# Designing a minibinder against FlgB

A tyrosine, with its broad aromatic ring, lies amid the largely helical site on this target, the flagellar basal body rod protein FlgB from Actinomycetes. The binder is a 91-residue helical miniprotein. All structures and effects described here are computed predictions, plausible but untested by experiment.

Target sequence: MFDDVSSSSLRVAVAGLSARQNAIANNIANIETPGYQARKVKFEEALSSAVAHGQSPSTVSPSVQNSLEPTRLNGSNVNLDEETLSHIDTTMRYQLAIRALDGKYSLIRDAIKGA

Starting design: SEEGMRLFKKNLKIQQKQLAVMNKALEALAEGDIEAMKKVVGEWKDILKDFKELEEEAKDFPDIKAAVEANIAMVKDLIKDLTEKVKRDSQ

Structure prediction before any mutation:
Amino acid sequence: MFDDVSSSSLRVAVAGLSARQNAIANNIANIETPGYQARKVKFEEALSSAVAHGQSPSTVSPSVQNSLEPTRLNGSNVNLDEETLSHIDTTMRYQLAIRALDGKYSLIRDAIKGA
Amino acid sequence: SEEGMRLFKKNLKIQQKQLAVMNKALEALAEGDIEAMKKVVGEWKDILKDFKELEEEAKDFPDIKAAVEANIAMVKDLIKDLTEKVKRDSQ
């Protein structure tokens, strides 16, 4: 089975979702900062590509991109509604990834005392 | 509202602290460092206290209170799971 690849992929997902949540928090904290460019974190496509090409998931790092949302009057392009929806989605995905990762470690250890 | 935005930002700040603790948890798990795992459990308990205080503060803001309750549920699960891991790995 591909348990090693599966566990590595979940660790990369947790790191990417954590980075995304940090970016969202920073975007919202700076909604009133003149000229602030909101940042979006992406990693899912790179992770899928690495796995499809037989590469280790651990080679994937989240990328940070500037948001394309329209600018507000102060030049900031933070969209509170979008950031709030992204926060909810990212938090749910983060919780699922953590539970999946923890479940894999428990099952593996019970089989051979941690294998 | 101004108070609602303040409480929402406070929720995000506490969650940022939780994410930093989660990074420490993943490092401790990768290294098999039981002492680091114990420290992470303690840090999550502190974060849980912060979320519970915020939950009471947000009692008149249903959307924020619901988000804080979800964070409380998540942190409780993390504490439970890592505590059980520490117990198993210490034997």
């Amino acid at each position: 089975m591909f348990d090693d690849v599966s566990s590595s992929s979940l660790r990369v997902a947790v790191a990417g979702l954590s980075a995304r949540q940090n970016a969202i928090a920073n975007n919202i904290a700076n909604i009133e900062t003149p000229g602030y460019q909101a940042r979006k974190v992406k990693f899912e496509e790179a992770l899928s590509s690495a796995v499809a090409h037989g590469q280790s998931p651990s080679t994937v790092s989240p990328s940070v991109q500037n948001s394309l949302e329209p600018t507000r009057l102060n030049g900031s392009n933070v969209n509170l509604d979008e950031e709030t929806l992204s926060h909810i989605d990212t938090t749910m995905r983060y919780q699922l990834a953590i539970r999946a990762l923890d479940g894999k470690y428990s099952l593996i250890r019970d089989a051979i005392k941690g294998a | 509202s101004e108070e609602g935005m303040r409480l929402f930002k406070k929720n995000l700040k506490i969650q940022q602290k939780q994410l930093a603790v989660m990074n420490k948890a993943l490092e401790a798990l990768a290294e098999g460092d039981i002492e680091a795992m114990k420290k992470v459990v303690g840090e999550w308990k502190d974060i849980l206290k912060d979320f519970k205080e915020l939950e009471e503060e947000a009692k008149d803001f249903p959307d924020i209170k619901a988000a804080v309750e979800a964070n409380i549920a998540m942190v409780k699960d993390l504490i439970k799971d890592l505590t059980e891991k520490v117990k198993r790995d210490s034997q």

At the start, binder helix 1 lays Phe8, Leu12 and Leu19 along a surface that includes target Ile28, His87 and Tyr94. Binder helix 3 sets Met74 against target Tyr94 and Gln95. Each candidate makes replacements in the best design so far.

## Leu29→Asn

Q: Leu29, in binder helix 1, has no lasting target contact. What does asparagine do here?

A: It is predicted to weaken binding. No reliable placement on the target emerges, so contacts cannot explain the loss.

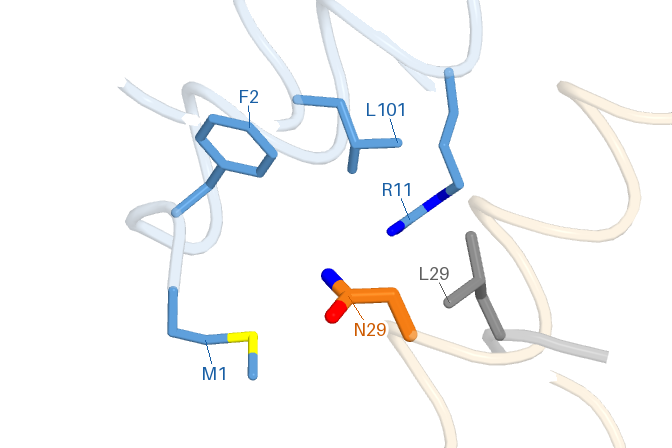
Leu29→Asn near target Arg11 and Leu101, with the old side chain gray, the new one orange and target residues blue. The close-ups each come from a single predicted structure, whose polar contacts are dashed; the text counts only contacts that most of the models share.

## Leu26→Tyr

Q: Leu26 in helix 1 grazes target Arg11, Val14 and Leu101. How does tyrosine fare?

A: This candidate comes out behind in the prediction. Its position is uncertain, and the ring may be too bulky here.

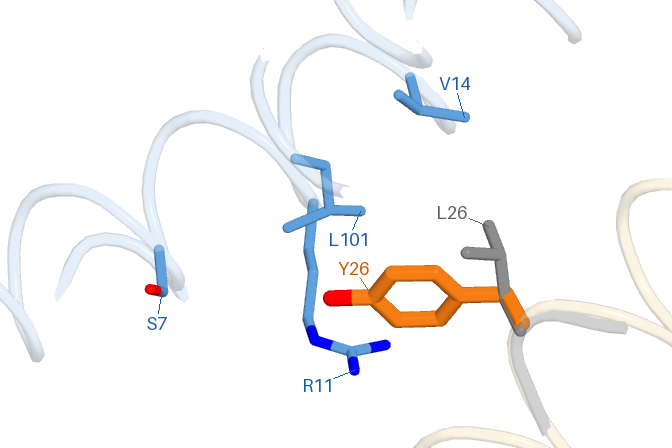
Leu26→Tyr, overlaid on the earlier complex, near target Arg11, Val14 and Leu101.

## Arg88→Leu

Q: Arg88 in helix 3 sits near another positive charge, target Arg109. What if it becomes leucine?

A: Predicted binding is about the same, and Arg88 stays. Leucine rests against target Arg109, suggesting that the repulsion costs little.

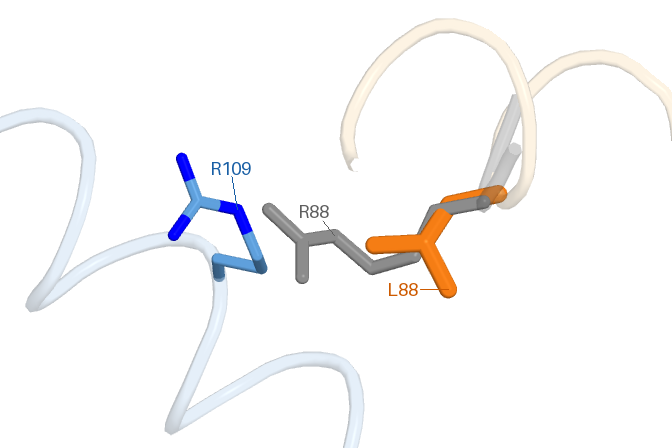
Arg88→Leu beside target Arg109, with the old binder overlaid on the new complex.

## Phe8→Ile

Q: Phe8 in helix 1 leans on target Ile28. What happens with isoleucine?

A: The modelled interaction gets weaker, with no clear docking arrangement. A shorter, branched side chain probably cannot cover the same surface.

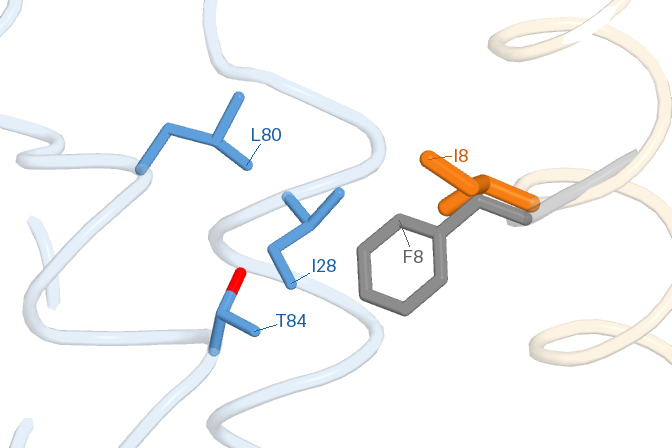
Phe8→Ile, overlaid on the earlier complex, near target Ile28, Leu80 and Thr84.

## Asn23→Tyr

Q: Asn23 in helix 1 makes no consistent target contact. What does tyrosine change?

A: The candidate is predicted to bind far worse and cannot be placed reliably. Crowding by the ring is possible, though no contact shows it.

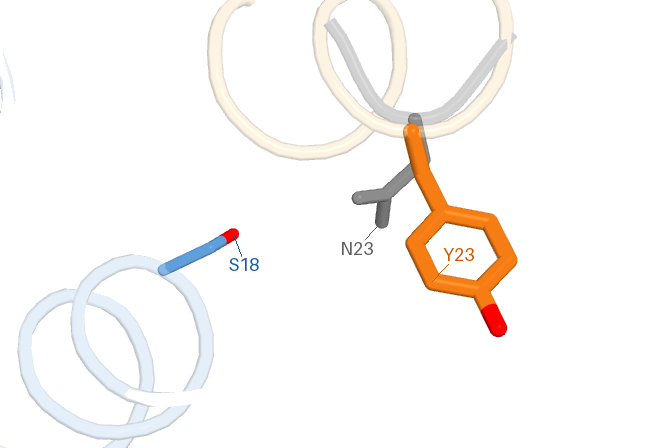
Asn23→Tyr, overlaid on the earlier complex, near target Ser18.

## Ala67→Glu

Q: Ala67 in helix 3 has no regular partner on the target. How does glutamate compare?

A: The modelled interaction gets much stronger, and Glu67 is carried forward. It hydrogen-bonds to target His87 and lies against that ring and target Thr91. The longer side chain apparently reaches a polar partner that alanine cannot.

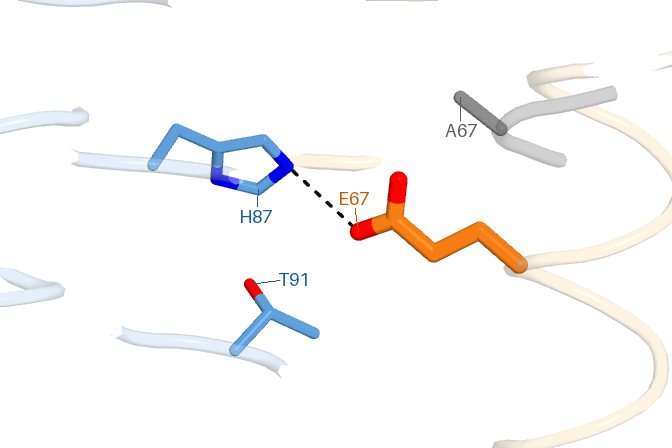
Ala67→Glu with target His87 and Thr91.

## Leu29→Asn, with Glu67 present

Q: Binder Leu29 still lacks a lasting target contact. How does asparagine fare in this background?

A: It is expected to reduce affinity sharply. Asn29 finds no steady partner either, leaving the loss unexplained by contacts.

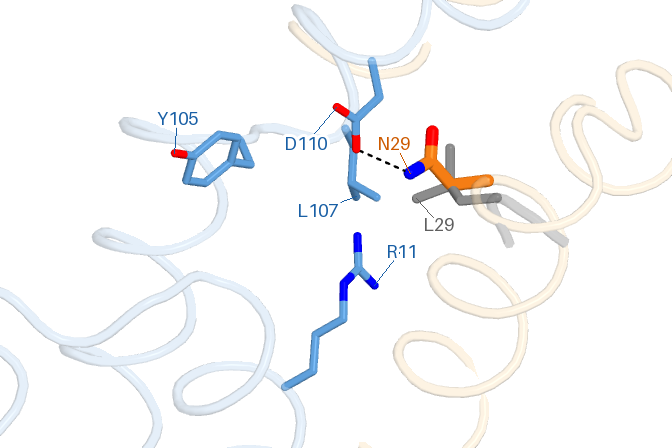
Leu29→Asn near target Arg11, Tyr105 and Leu107.

## Asn71→Glu

Q: Asn71 in helix 3 hydrogen-bonds to target Gln95. What follows from placing glutamate there?

A: The candidate comes out far behind in the prediction, without a dependable placement. A second negative charge one turn from binder Glu67 may be unfavorable.

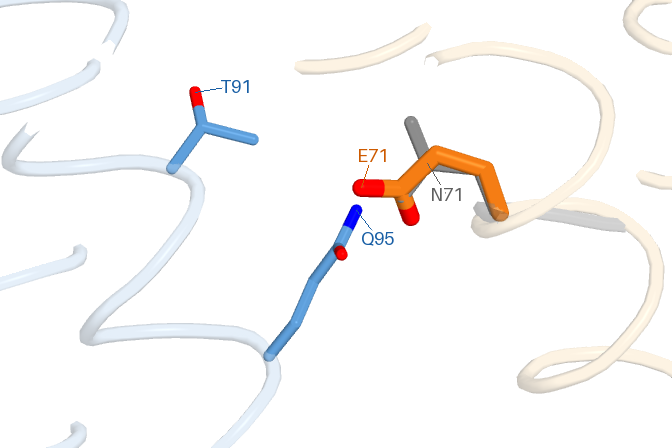
Asn71→Glu, overlaid on the earlier complex, near target Thr91 and Gln95.

## Leu29→Asn + Val41→Ile + Asp81→Glu

Q: Binder Leu29 and Val41 (helix 2) lack steady target contacts, while Asp81 (helix 3) lies near the similarly charged target Asp102. What do asparagine, isoleucine and glutamate do?

A: Together they are predicted to weaken binding greatly. The docking is unresolved, and no single replacement can be blamed, although Leu29→Asn alone is already costly.

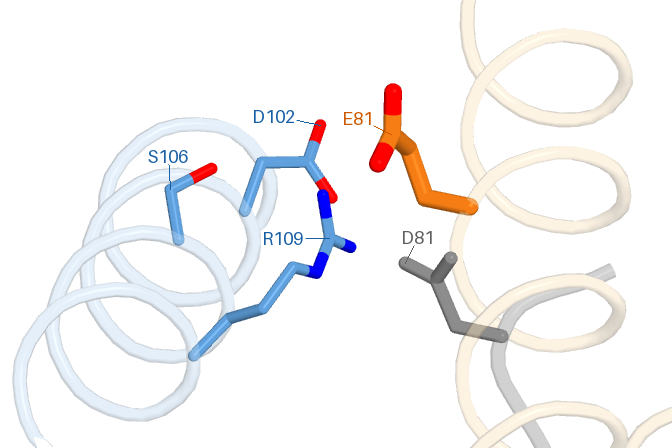
Asp81→Glu near target Asp102, Ser106 and Arg109.

## Asp81→Ile

Q: What if binder Asp81, close to negative target Asp102, becomes uncharged isoleucine?

A: The design is predicted to bind worse. Ile81 touches target Asp102, and covering a carboxylate with hydrocarbon may cost more than removing the repulsion saves.

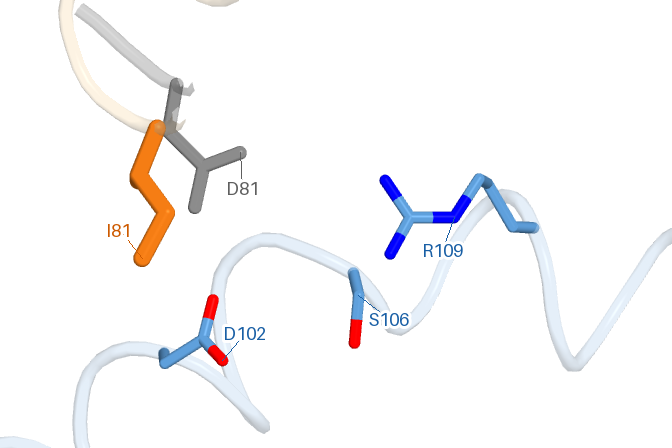
Asp81→Ile near target Asp102, Ser106 and Arg109.

## Leu19→Val

Q: Leu19 in helix 1 nestles against target Ser18, Gln21 and Tyr94. How does valine compare?

A: Expected affinity hardly moves, so Leu19 remains. Val19 still meets target Ser18 and Tyr94, which may suffice. Elsewhere, binder Gln16 loses its hydrogen bond to target Asn22, and binder Lys85 approaches positive target Arg109.

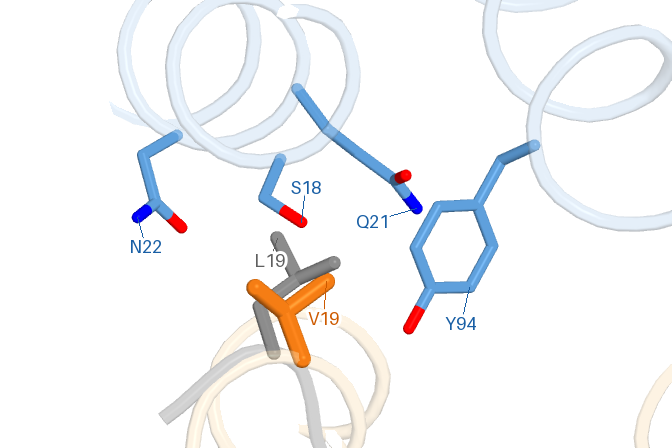
Leu19→Val among target Ser18, Gln21, Asn22 and Tyr94.

## Gln15→Ala + Gln16→Leu + Arg88→Lys

Q: In helix 1, Gln15 hydrogen-bonds to target Gln21, while Gln16 bonds to target Asn22 and Asn26 and touches Ala25. Binder Arg88 now has no steady partner. What do alanine, leucine and lysine bring?

A: The modelled interaction gets weaker. The binder docks differently, with Ala15 on target Tyr94 and Leu16 on target Val14. Losing the glutamines' hydrogen bonds is a plausible cause, though not isolated.

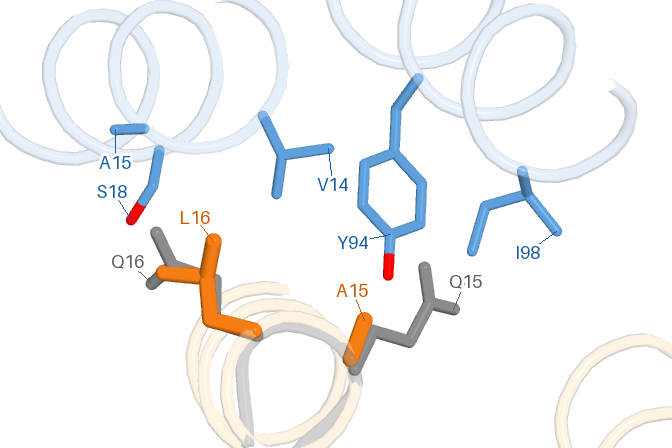
Gln15→Ala + Gln16→Leu near target Val14 and Tyr94, with the old binder overlaid on the new complex.

## Gln18→Leu + Asn71→Leu + Ala73→Gln

Q: Binder Gln18 (helix 1) brushes target Tyr94, binder Asn71 bonds to target Gln95, and binder Ala73 (helix 3) skims target Arg99. How do two leucines and a glutamine fare?

A: They come out far behind in the prediction, with no trustworthy placement. Leucine's side chain cannot hydrogen-bond, but any of the replacements could be responsible.

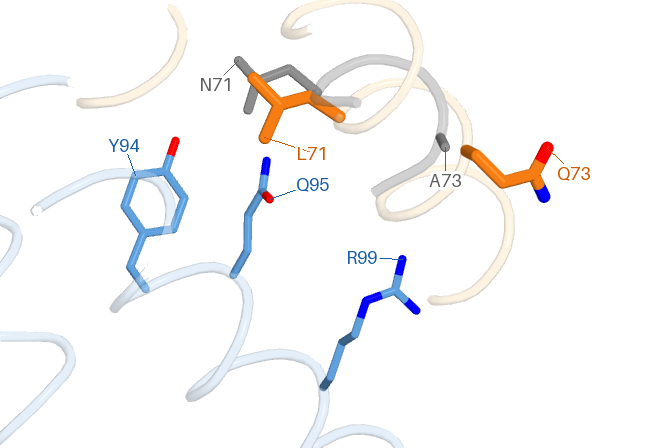
Asn71→Leu + Ala73→Gln near target Tyr94, Gln95 and Arg99.

## Phe8→Asn + Leu26→Phe + Glu84→Asp

Q: Binder Phe8 contacts target Ile28 and His87, binder Leu26 grazes target Val14 and Leu101, and binder Glu84 (helix 3) has no steady partner. What happens with asparagine, phenylalanine and aspartate?

A: This set is expected to reduce affinity greatly, and its docking is uncertain. Removing the ring at position 8 and adding one at 26 both echo earlier losses, so either may contribute.

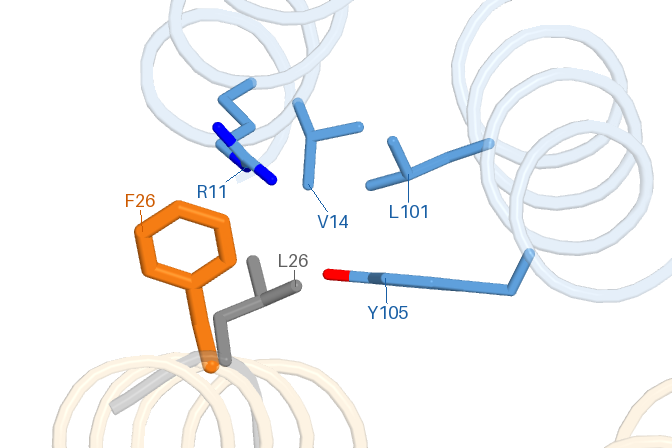
Leu26→Phe, overlaid on the earlier complex, near target Val14 and Leu101.

## Ala70→Gln

Q: Ala70 in helix 3 just reaches target Gln95. What does a longer glutamine do?

A: The prediction is essentially unchanged, and Ala70 stays. Gln70 finds no lasting partner. Binder Asn71 loses its bond to target Gln95 and binder Leu78 leaves target Ile98, suggesting that neither contact is essential.

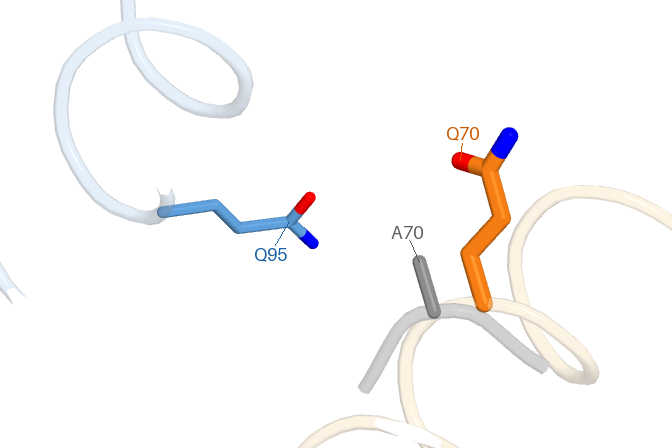
Ala70→Gln beside target Gln95.

## Leu29→Asn + Met74→Trp + Lys80→Glu

Q: Met74 in helix 3 lies against target Tyr94, Gln95 and Ile98. Binder Leu29 and Lys80 (helix 3) lack steady target contacts. What comes of asparagine at 29, tryptophan at 74 and glutamate at 80?

A: The combination is predicted to strengthen binding, and all three replacements are carried forward. Trp74 spreads over target Gln95, Ile98 and Arg99. Binder Asn29 meets target Leu107, while Glu80 has no steady partner. Binder Lys9 gains target Ala29, although binder Asn71 loses its bond to target Gln95 and binder Leu78 leaves target Ile98. The broad indole ring may supply the gain, but no candidate tests it alone.

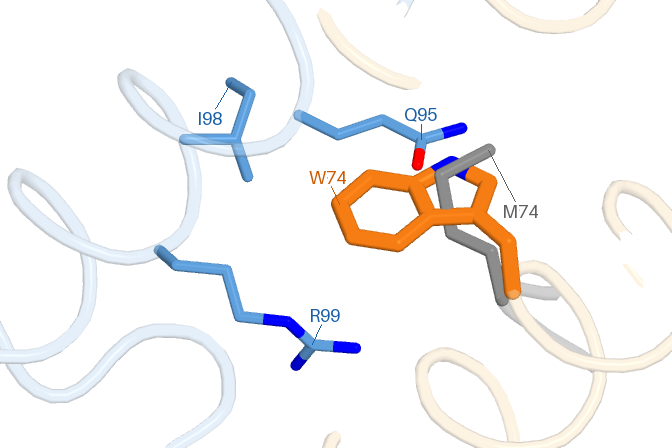
Met74→Trp with target Gln95, Ile98 and Arg99, the old binder overlaid on the new complex.

## Phe8→Leu + Gln16→Leu + Asp81→Gln

Q: Binder Phe8 touches target Ile28 and His87, binder Gln16 bonds to target Asn22 and Asn26, and binder Asp81 meets target Ile108 near Asp102. How do two leucines and a glutamine compare?

A: The candidate is predicted to bind much worse, with no settled position. Losing both the ring and the hydrogen bonds may loosen helix 1, though the effects cannot be separated.

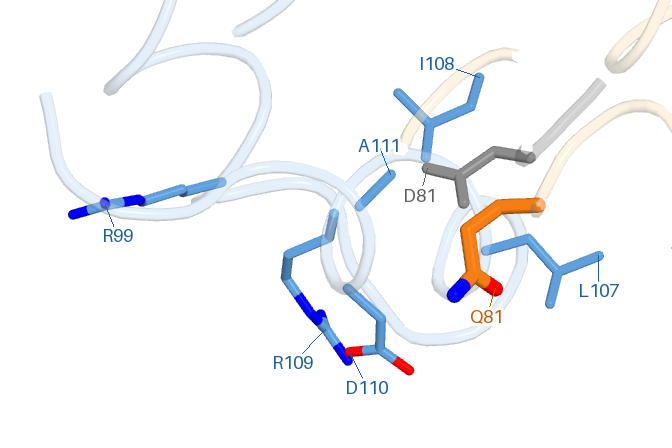
Asp81→Gln near target Arg99, Ile108 and Arg109.

## Glu67→His + Asn71→Gln + Glu84→Arg

Q: On binder helix 3, Glu67 bonds to target His87, Asn71 grazes target Gln95, and Glu84 lacks a regular partner. What do histidine, glutamine and arginine change?

A: The modelled interaction gets far weaker. Binder His67 and Gln71 hydrogen-bond to target His87 and Gln95 respectively, but the binder shifts. Its Asn11 and Gln15 now meet target His87, and its Met22 meets target Tyr94. Its Gln15 and Gln16 lose their bonds to target Gln21 and Asn26, and its Lys9 leaves target Ala29. The new contacts apparently do not repay the disturbance of helix 1.

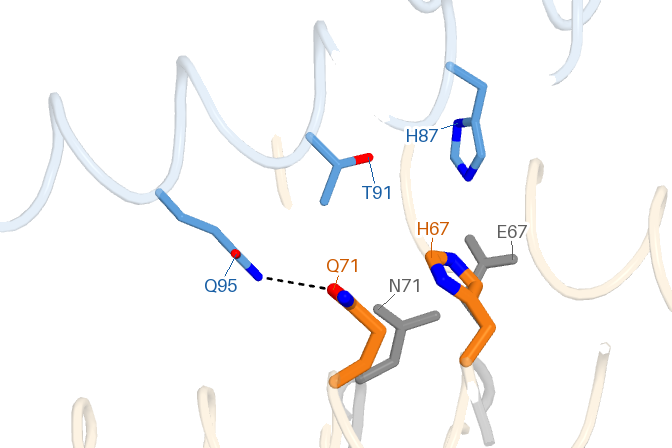
Glu67→His + Asn71→Gln with target His87, Thr91 and Gln95.

## Ala30→Lys

Q: Ala30 in helix 1 makes no consistent target contact. What does lysine do?

A: It is expected to reduce affinity substantially. Lys30 brushes target Arg11, so repulsion may contribute. Farther away, binder Gln16 loses its bond to target Asn22, and binder Trp74 lifts off target Ile98 and Arg99.

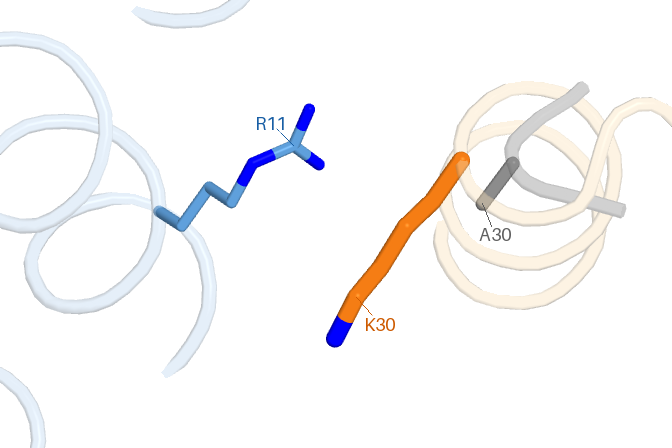
Ala30→Lys beside target Arg11.

## Leu29→Asn + Ala67→Glu + Met74→Trp + Lys80→Glu

The best design overall carries these four replacements. It is predicted to bind far better than the starting design, with a confidently modelled interface.

Final design: SEEGMRLFKKNLKIQQKQLAVMNKALEANAEGDIEAMKKVVGEWKDILKDFKELEEEAKDFPDIKAEVEANIAWVKDLIEDLTEKVKRDSQ

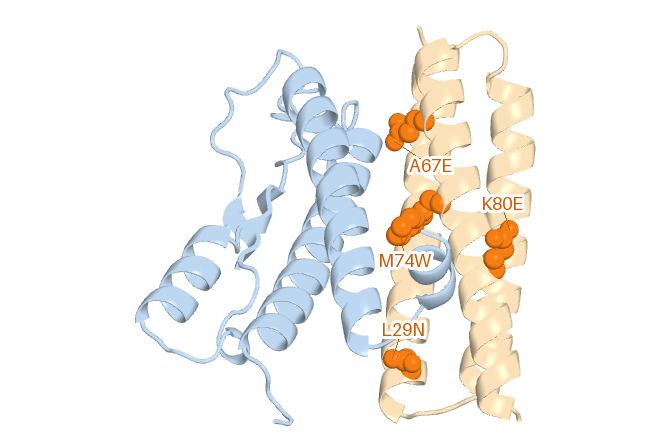
The final complex, with the target pale blue, the binder pale orange and side chains that differ from the start as orange spheres.

## What this target wants from a binder

On binder helix 1, the predictions favor aromatic Phe8 and aliphatic Leu12 against target Ile28 and His87, with leucine or valine at 19 against target Tyr94. Between them, glutamines at 15 and 16 supply hydrogen bonds to target Gln21, Asn22 and Asn26.

On binder helix 3, the clearest preference is glutamate at 67, reaching target His87. Tryptophan at 74, covering target Gln95, Ile98 and Arg99, is favored in company with binder Asn29 and Glu80. In the final model, binder Asp77 also forms a salt bridge with target Arg99, while binder Leu26, Leu78 and Leu82 meet the target loop at Leu107 and Ile108.

The predictions disfavor aromatic rings at binder positions 23 and 26, loss of the ring at 8, lysine at 30, glutamate at 71, and asparagine at 29 on its own. Swapping a charge at 81 or 88 for a hydrophobic side chain brings no predicted gain, despite the like charges nearby on the target.